The starting design is a 69-residue helical minibinder that sits against a helix-turn-helix domain-containing protein from Actinomycetes.

Target: MDTAPLVTAVPPRHLYRVPEAMRLLALSRSVIYELMRAGRLKFVKEGRATRIPATAIKNYLELLDQEAGGCYGETA

Starting binder: PSEVEELLRELESTDNPVVMVKIGMRLVRYKSKEAKEVFRKVMEKMEKMSDDAEPFKDLLKKLQKRIES

Predicted structure:
């Protein structure tokens, strides 16, 4: 198995394009972009390309879990 | 069938790690013997996935602590 330079490359499953994130999250394109705009789904830009790290999806899921299980924004 | 039974059937029909995590998130609310059994199956299925699913495995480990008494 080729262990190509990991320093500059991310495994294919660790970066998703928007359509892939739509399938993973079962969300529409407009919802995905709204999440990114609101800062709830992190992303990286490569030129015009938008990529969504697997960790960003994990963090979004954690955010949903916290909101369902607790109180967010207790006091301003 | 109960929501736990529906979650088990969904688990058996998916290879989507996000769906698996969402199933786990719903299971932790029940704390029943059935829910704990299905959660174990979620963990087993996720562990069979490649290391590419590592961030989702980490989240499931956090959820596992919540469903265990």
């Amino acid at each position: 198995m080729d262990t190509a330079p990991l320093v500059t490359a991310v495994p294919p499953r660790h970066l998703y394009r928007v359509p892939e994130a739509m399938r993973l999250l079962a969300l529409s394109r407009s919802v995905i972009y709204e999440l990114m705009r609101a800062g709830r789904l992190k992303f990286v830009k490569e030129g015009r390309a938008t990529r969504i790290p697997a960790t960003a999806i994990k963090n979004y899921l954690e955010l949903l879990d916290q909101e369902a299980g607790g109180c967010y924004g207790e006091t301003a | 069938p109960s929501e736990v039974e529906e979650l088990l059937r969904e688990l058996e029909s998916t290879d989507n790690p996000v769906v698996m995590v969402k199933i786990g998130m719903r299971l932790v609310r029940y704390k029943s013997k059935e829910a704990k059994e299905v959660f174990r199956k979620v963990m087993e299925k996720m562990e069979k996935m490649s290391d590419d699913a590592e961030p989702f495995k980490d989240l499931l480990k956090k959820l596992q602590k919540r469903i265990e008494s």

The structures are computed, so every effect on binding is a prediction rather than a measurement. Binder helices 2 and 4 cover a hydrophobic patch formed by target L24, L25, I57 and L61. Beside it, binder K62 and R66 form salt bridges with target E62 and D65. Residues belong to the binder unless marked as the target's.

## Trial 1: V18->L, D52->N, P55->T

V18 lies against target L24, L25 and L61, D52 grazes target P11, R13 and H14, and P55 meets target A54, T55 and K58. Predicted affinity falls sharply. No reliable pose emerges, so disturbed packing at 18 or 55 is only a guess.

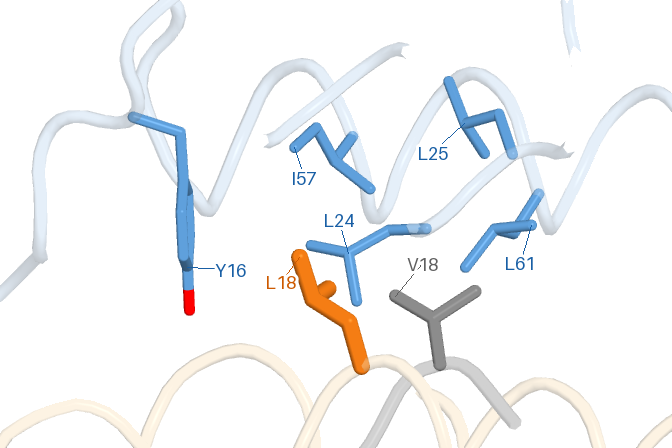
V18->L near target L24, L25 and L61, with the old side chain gray, the new orange and target residues blue. Each close-up shows one of several predicted models, with close polar atoms joined by dashes; some don't hold up in repeat predictions, and the text doesn't count them.

## Trial 2: M25->F, D52->H, D58->E

M25 rests on target D65, D52 skims the target loop around H14, and D58 has no steady partner. Computed binding goes up, making this the running best. In a shifted pose, F25 meets target L61, D65 and Y72, H52 lies against target R13 and H14, and E58 and R29 form salt bridges with target K58 and E74. Broader rings and a longer acid plausibly improve reach, though their contributions cannot be separated.

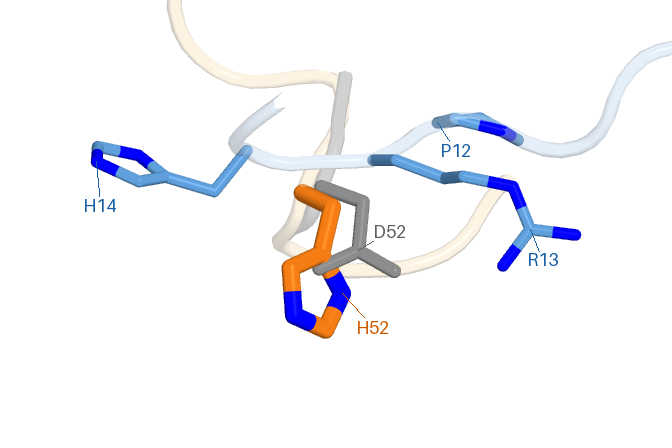
D52->H beside target R13 and H14, with the old binder laid onto the new pose.

## Trial 3: K33->R, S50->E, L59->Q

Only L59 has steady contacts, with target K58, L61 and E62. The variant ranks worse than the running best. Q59 hydrogen-bonds to the backbone of target K58 but leaves target L61, and contacts with target Y72 and E74 disappear. The new bond may not repay those losses.

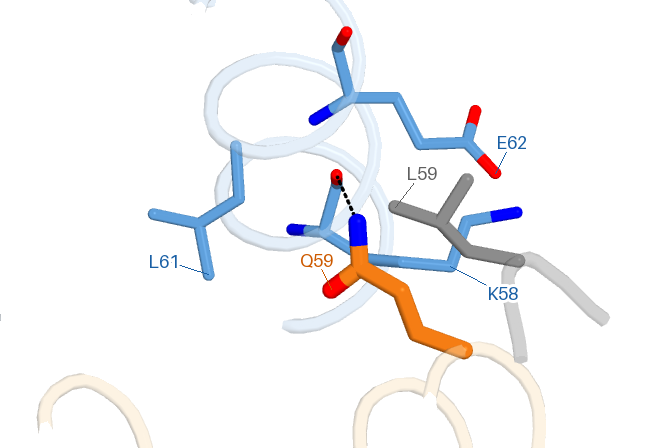
L59->Q among target K58, L61 and E62.

## Trial 4: E10->A, N16->T, L63->N

N16 touches target L24 and hydrogen-bonds to its backbone; E10 and L63 lack steady partners. Predicted affinity falls. T16 only brushes target A26, and the binder shifts, gaining some contacts but drawing V18 and V21 off target L61. Losing that packing and the N16 bond may be the cost.

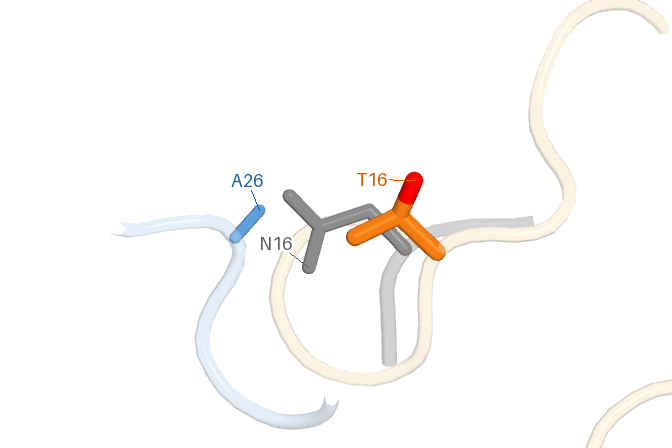
N16->T near target A26, with the old binder laid onto the new pose.

## Trial 5: S50->A, E58->F, R66->Y

E58 and R66 pair with target K58 and D65, while S50 makes no lasting contact. Computed binding goes down steeply. F58 finds no partner, Y66 leans on target Y72, and R29 leaves target E74. The added packing seems a poor exchange for the salt bridges.

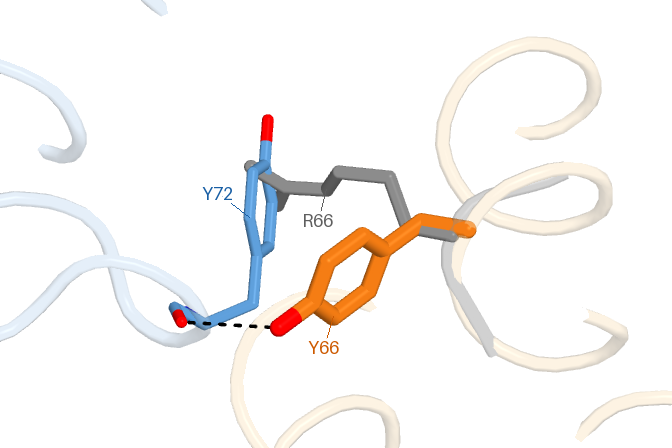
R66->Y beside target Y72, with the old binder laid onto the new pose.

## Trial 6: V19->K, F25->L, E58->R, K62->H

V19 has no steady partner, F25 covers target L61, D65 and Y72, and E58 and K62 pair with target K58 and E62. This ranks far worse, with no dependable pose. R58 could repel target K58, and a mostly neutral histidine would probably pair poorly with target E62.

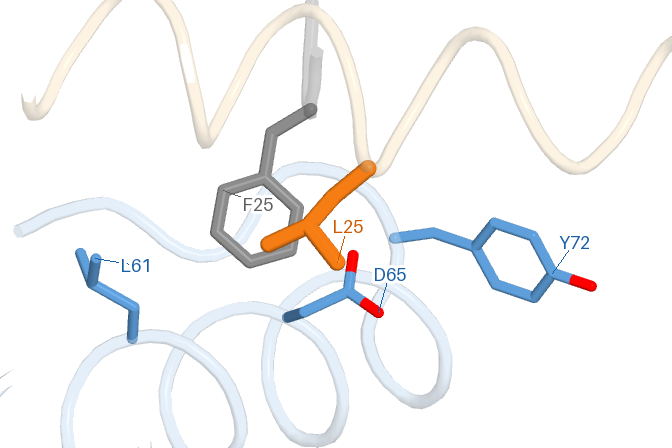
F25->L with target L61, D65 and Y72.

## Trial 7: V18->L, F25->Y, A53->W, E58->Y

V18 and F25 both touch the hydrophobic patch, E58 pairs with target K58, and A53 is unengaged. Predicted affinity falls a long way. The binder cannot be placed reliably; crowding by four larger side chains and removal of the acid are both candidate causes.

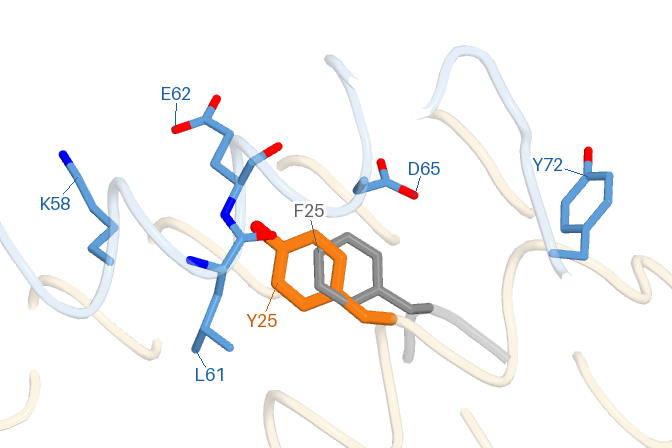
F25->Y near target L61, D65 and Y72.

## Trial 8: S13->R, N16->A, L59->D

S13 lacks a partner, N16 bonds to target L24, and L59 lies among target K58, L61 and E62. Computed binding goes far down, and the pose is uncertain. Aspartate at 59 would plausibly be unwelcome beside a target leucine and glutamate.

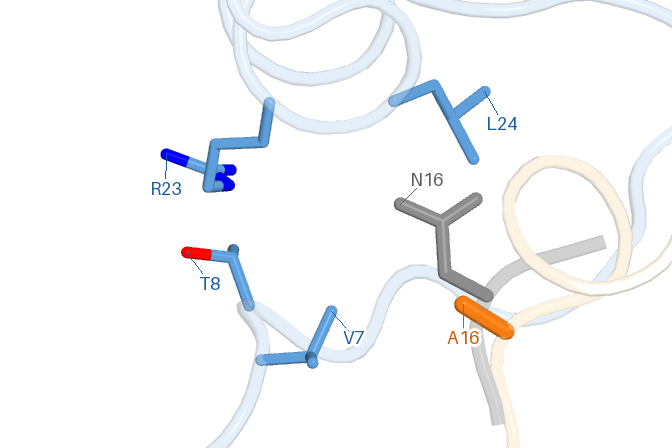
N16->A near target R23 and L24, with the variant laid onto the earlier pose.

## Trial 9: N16->T, K31->R, D51->G, L59->Q

N16 holds target L24 and L59 touches target K58, L61 and E62; K31 and D51 are unengaged loop residues. Predicted affinity rises, and this becomes the running best. The binder shifts: Q59 keeps target L61 while hydrogen-bonding to target D65, V18 gains a backbone-to-backbone bond with target L24, and F25 moves from target L61 to target L64 and A68.

N16->T and L59->Q each appeared earlier in a losing set, so context evidently matters. Flexibility at G51 might permit this seating, but nothing isolates it.

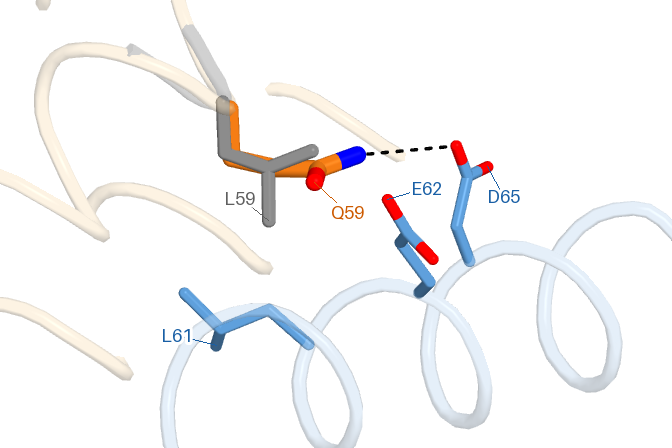
L59->Q with target L61, E62 and D65, the old binder laid onto the new pose.

## Trial 10: T16->I, V18->R, F25->V, H52->R

T16 skirts the target, V18 contacts target L24 and L25, F25 spans target L64, D65 and A68, and H52 rests on target H14 and Y16. The combination ranks worse. R52 gains a salt bridge with target E20, but V25 scarcely reaches the surface, R18 stops packing against target L24, and Q59 loses its hydrogen bond. Those losses probably outweigh the bridge.

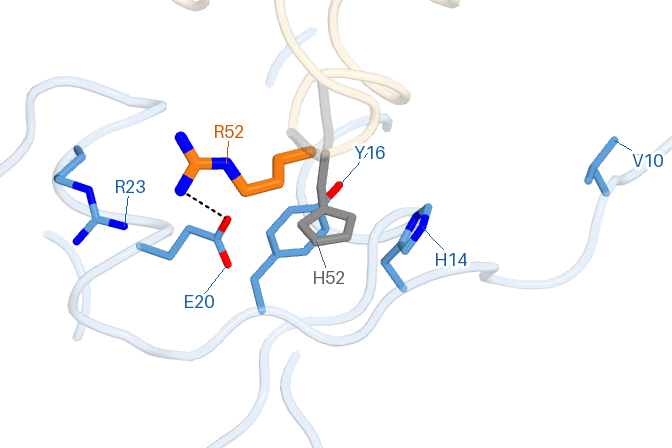
H52->R near target H14, Y16 and E20.

## Trial 11: P17->F, E54->Y, P55->D

P17 sits on target L24, E54 grazes target Y16, and P55 nestles among target Y16, A54, I57 and K58. There is a large fall in predicted affinity. With no trustworthy pose, one can only suspect that compact, rigid prolines suit these largely nonpolar spots better than bulk or charge.

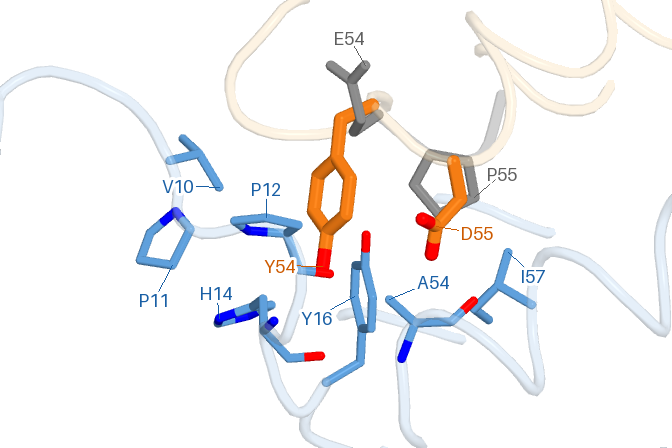
P55->D and E54->Y near target Y16, A54 and I57, with the variant laid onto the earlier pose.

## Trial 12: F25->Y, H52->F, A53->P

F25 covers target L64, D65 and A68, H52 engages target H14 and Y16, and A53 brushes target Y16. Computed binding goes down. Y25 bonds to the backbone of target L61 but leaves target A68, P53 meets target L24, and F52 has no steady contact. Releasing the target loop is a plausible cause.

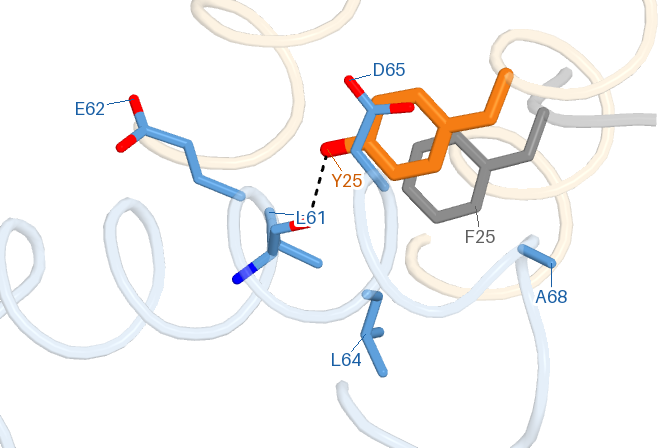
F25->Y among target L61, L64, D65 and A68.

## Trial 13: V18->L, F25->I, H52->M, Q59->N

V18 touches target L24 and L25, F25 target L64, D65 and A68, H52 target H14 and Y16, and Q59 target L61 and D65. The result ranks far worse. Each keeps some contact, but respectively they lose packing with target L24, A68 and H14 and the bond to target D65. Shape and reach appear to matter; asparagine is one carbon shorter than glutamine.

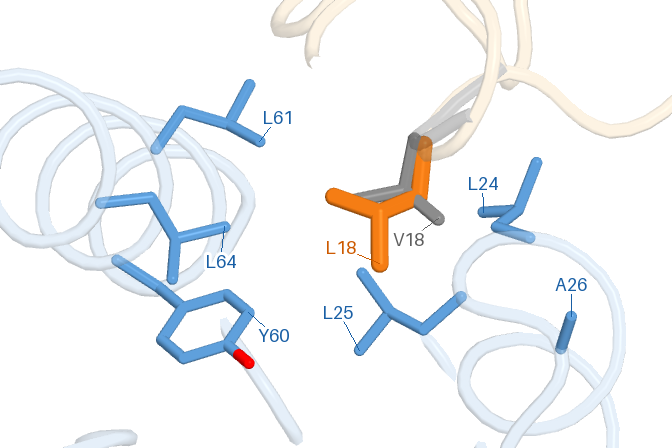
V18->L beside target L24, L25 and L61.

## Trial 14: F25->Y, G51->Y, F56->I, Q59->L

F56 spans target L24, L25, I57 and L61, F25 and Q59 both meet target D65, and G51 is unengaged. Predicted affinity falls heavily. The pose shifts, I56 retains only target L25, Y25 leaves target A68, L59 lacks the bond to target D65, and V18 releases target L24. Removing the central ring may undermine the whole patch.

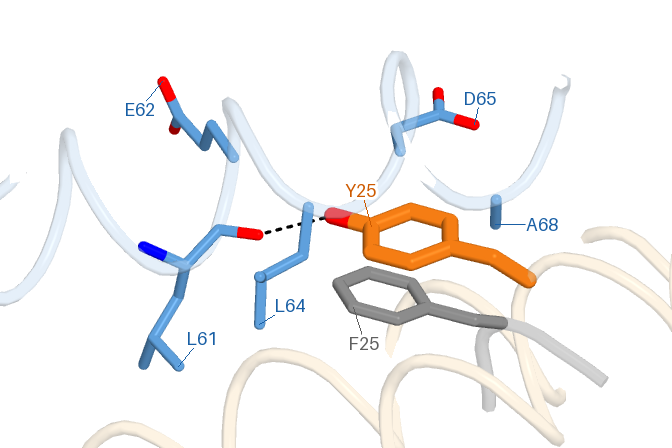
F25->Y with target L61, L64, D65 and A68.

## Trial 15: P17->L, K22->L, R31->F

P17 contacts target L24, K22 just reaches target L64, and R31 has no steady partner. Computed binding goes down sharply. No pose is reliable enough to explain why, though the earlier set replacing P17 fared similarly.

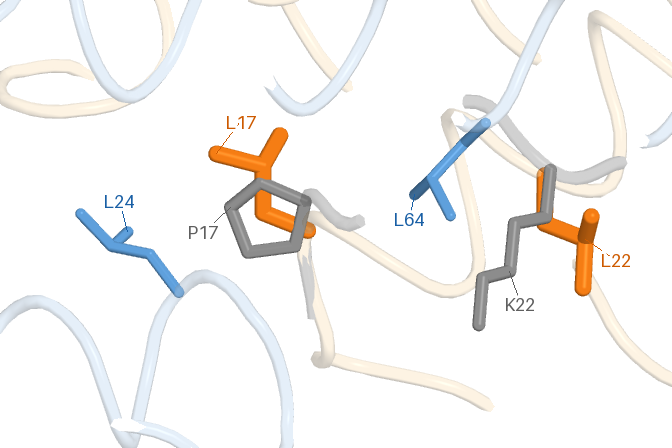
K22->L and P17->L near target L24 and L64, with the variant laid onto the earlier pose.

## Trial 16: S50->E, A53->L, E68->N

A53 lightly touches target Y16; S50 and E68 make no lasting contact. This ranks better and becomes the running best. L53 only grazes target Y16 and L24, and the other two remain unengaged, so the contacts do not explain the gain.

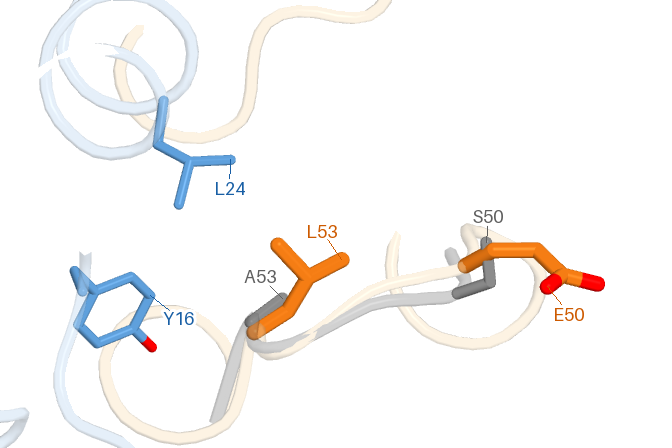
A53->L and S50->E with target Y16 and L24.

## What the target wants

The overall best carries the substitutions of trials 2, 9 and 16. It ranks far better than the start, with a confidently predicted interface.

Final binder: PSEVEELLRELESTDTPVVMVKIGFRLVRYRSKEAKEVFRKVMEKMEKMEGHLEPFKEQLKKLQKRINS

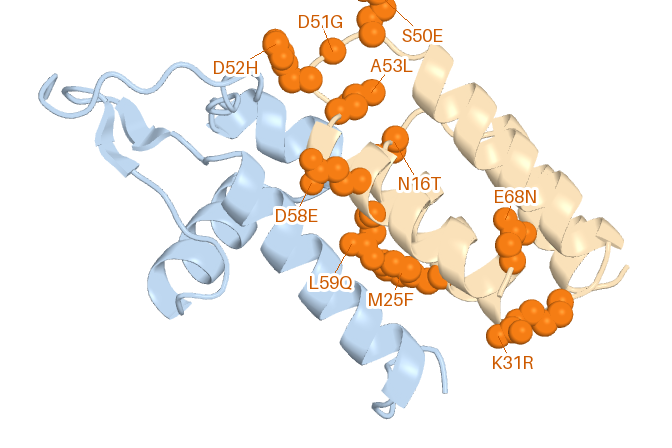
The final complex, target pale blue and binder pale orange, with side chains that differ from the start as orange spheres.

The predictions favor closely fitted nonpolar side chains over the target's hydrophobic patch: compact P17, V18 and P55 around a broad F56. They also favor F25 across target L64, D65 and A68, and H52 against target H14 and Y16. Target E62 and D65 are matched by positive K62 and R66 and, in this pose, a hydrogen bond from Q59.

Because substitutions always came in groups, these preferences are inferences. The predictions argue against enlarging V18, replacing the interface prolines, trading F25 or F56 for aliphatic side chains, putting tyrosine at 25 or an acid at 59, and giving up the salt bridges beside the patch.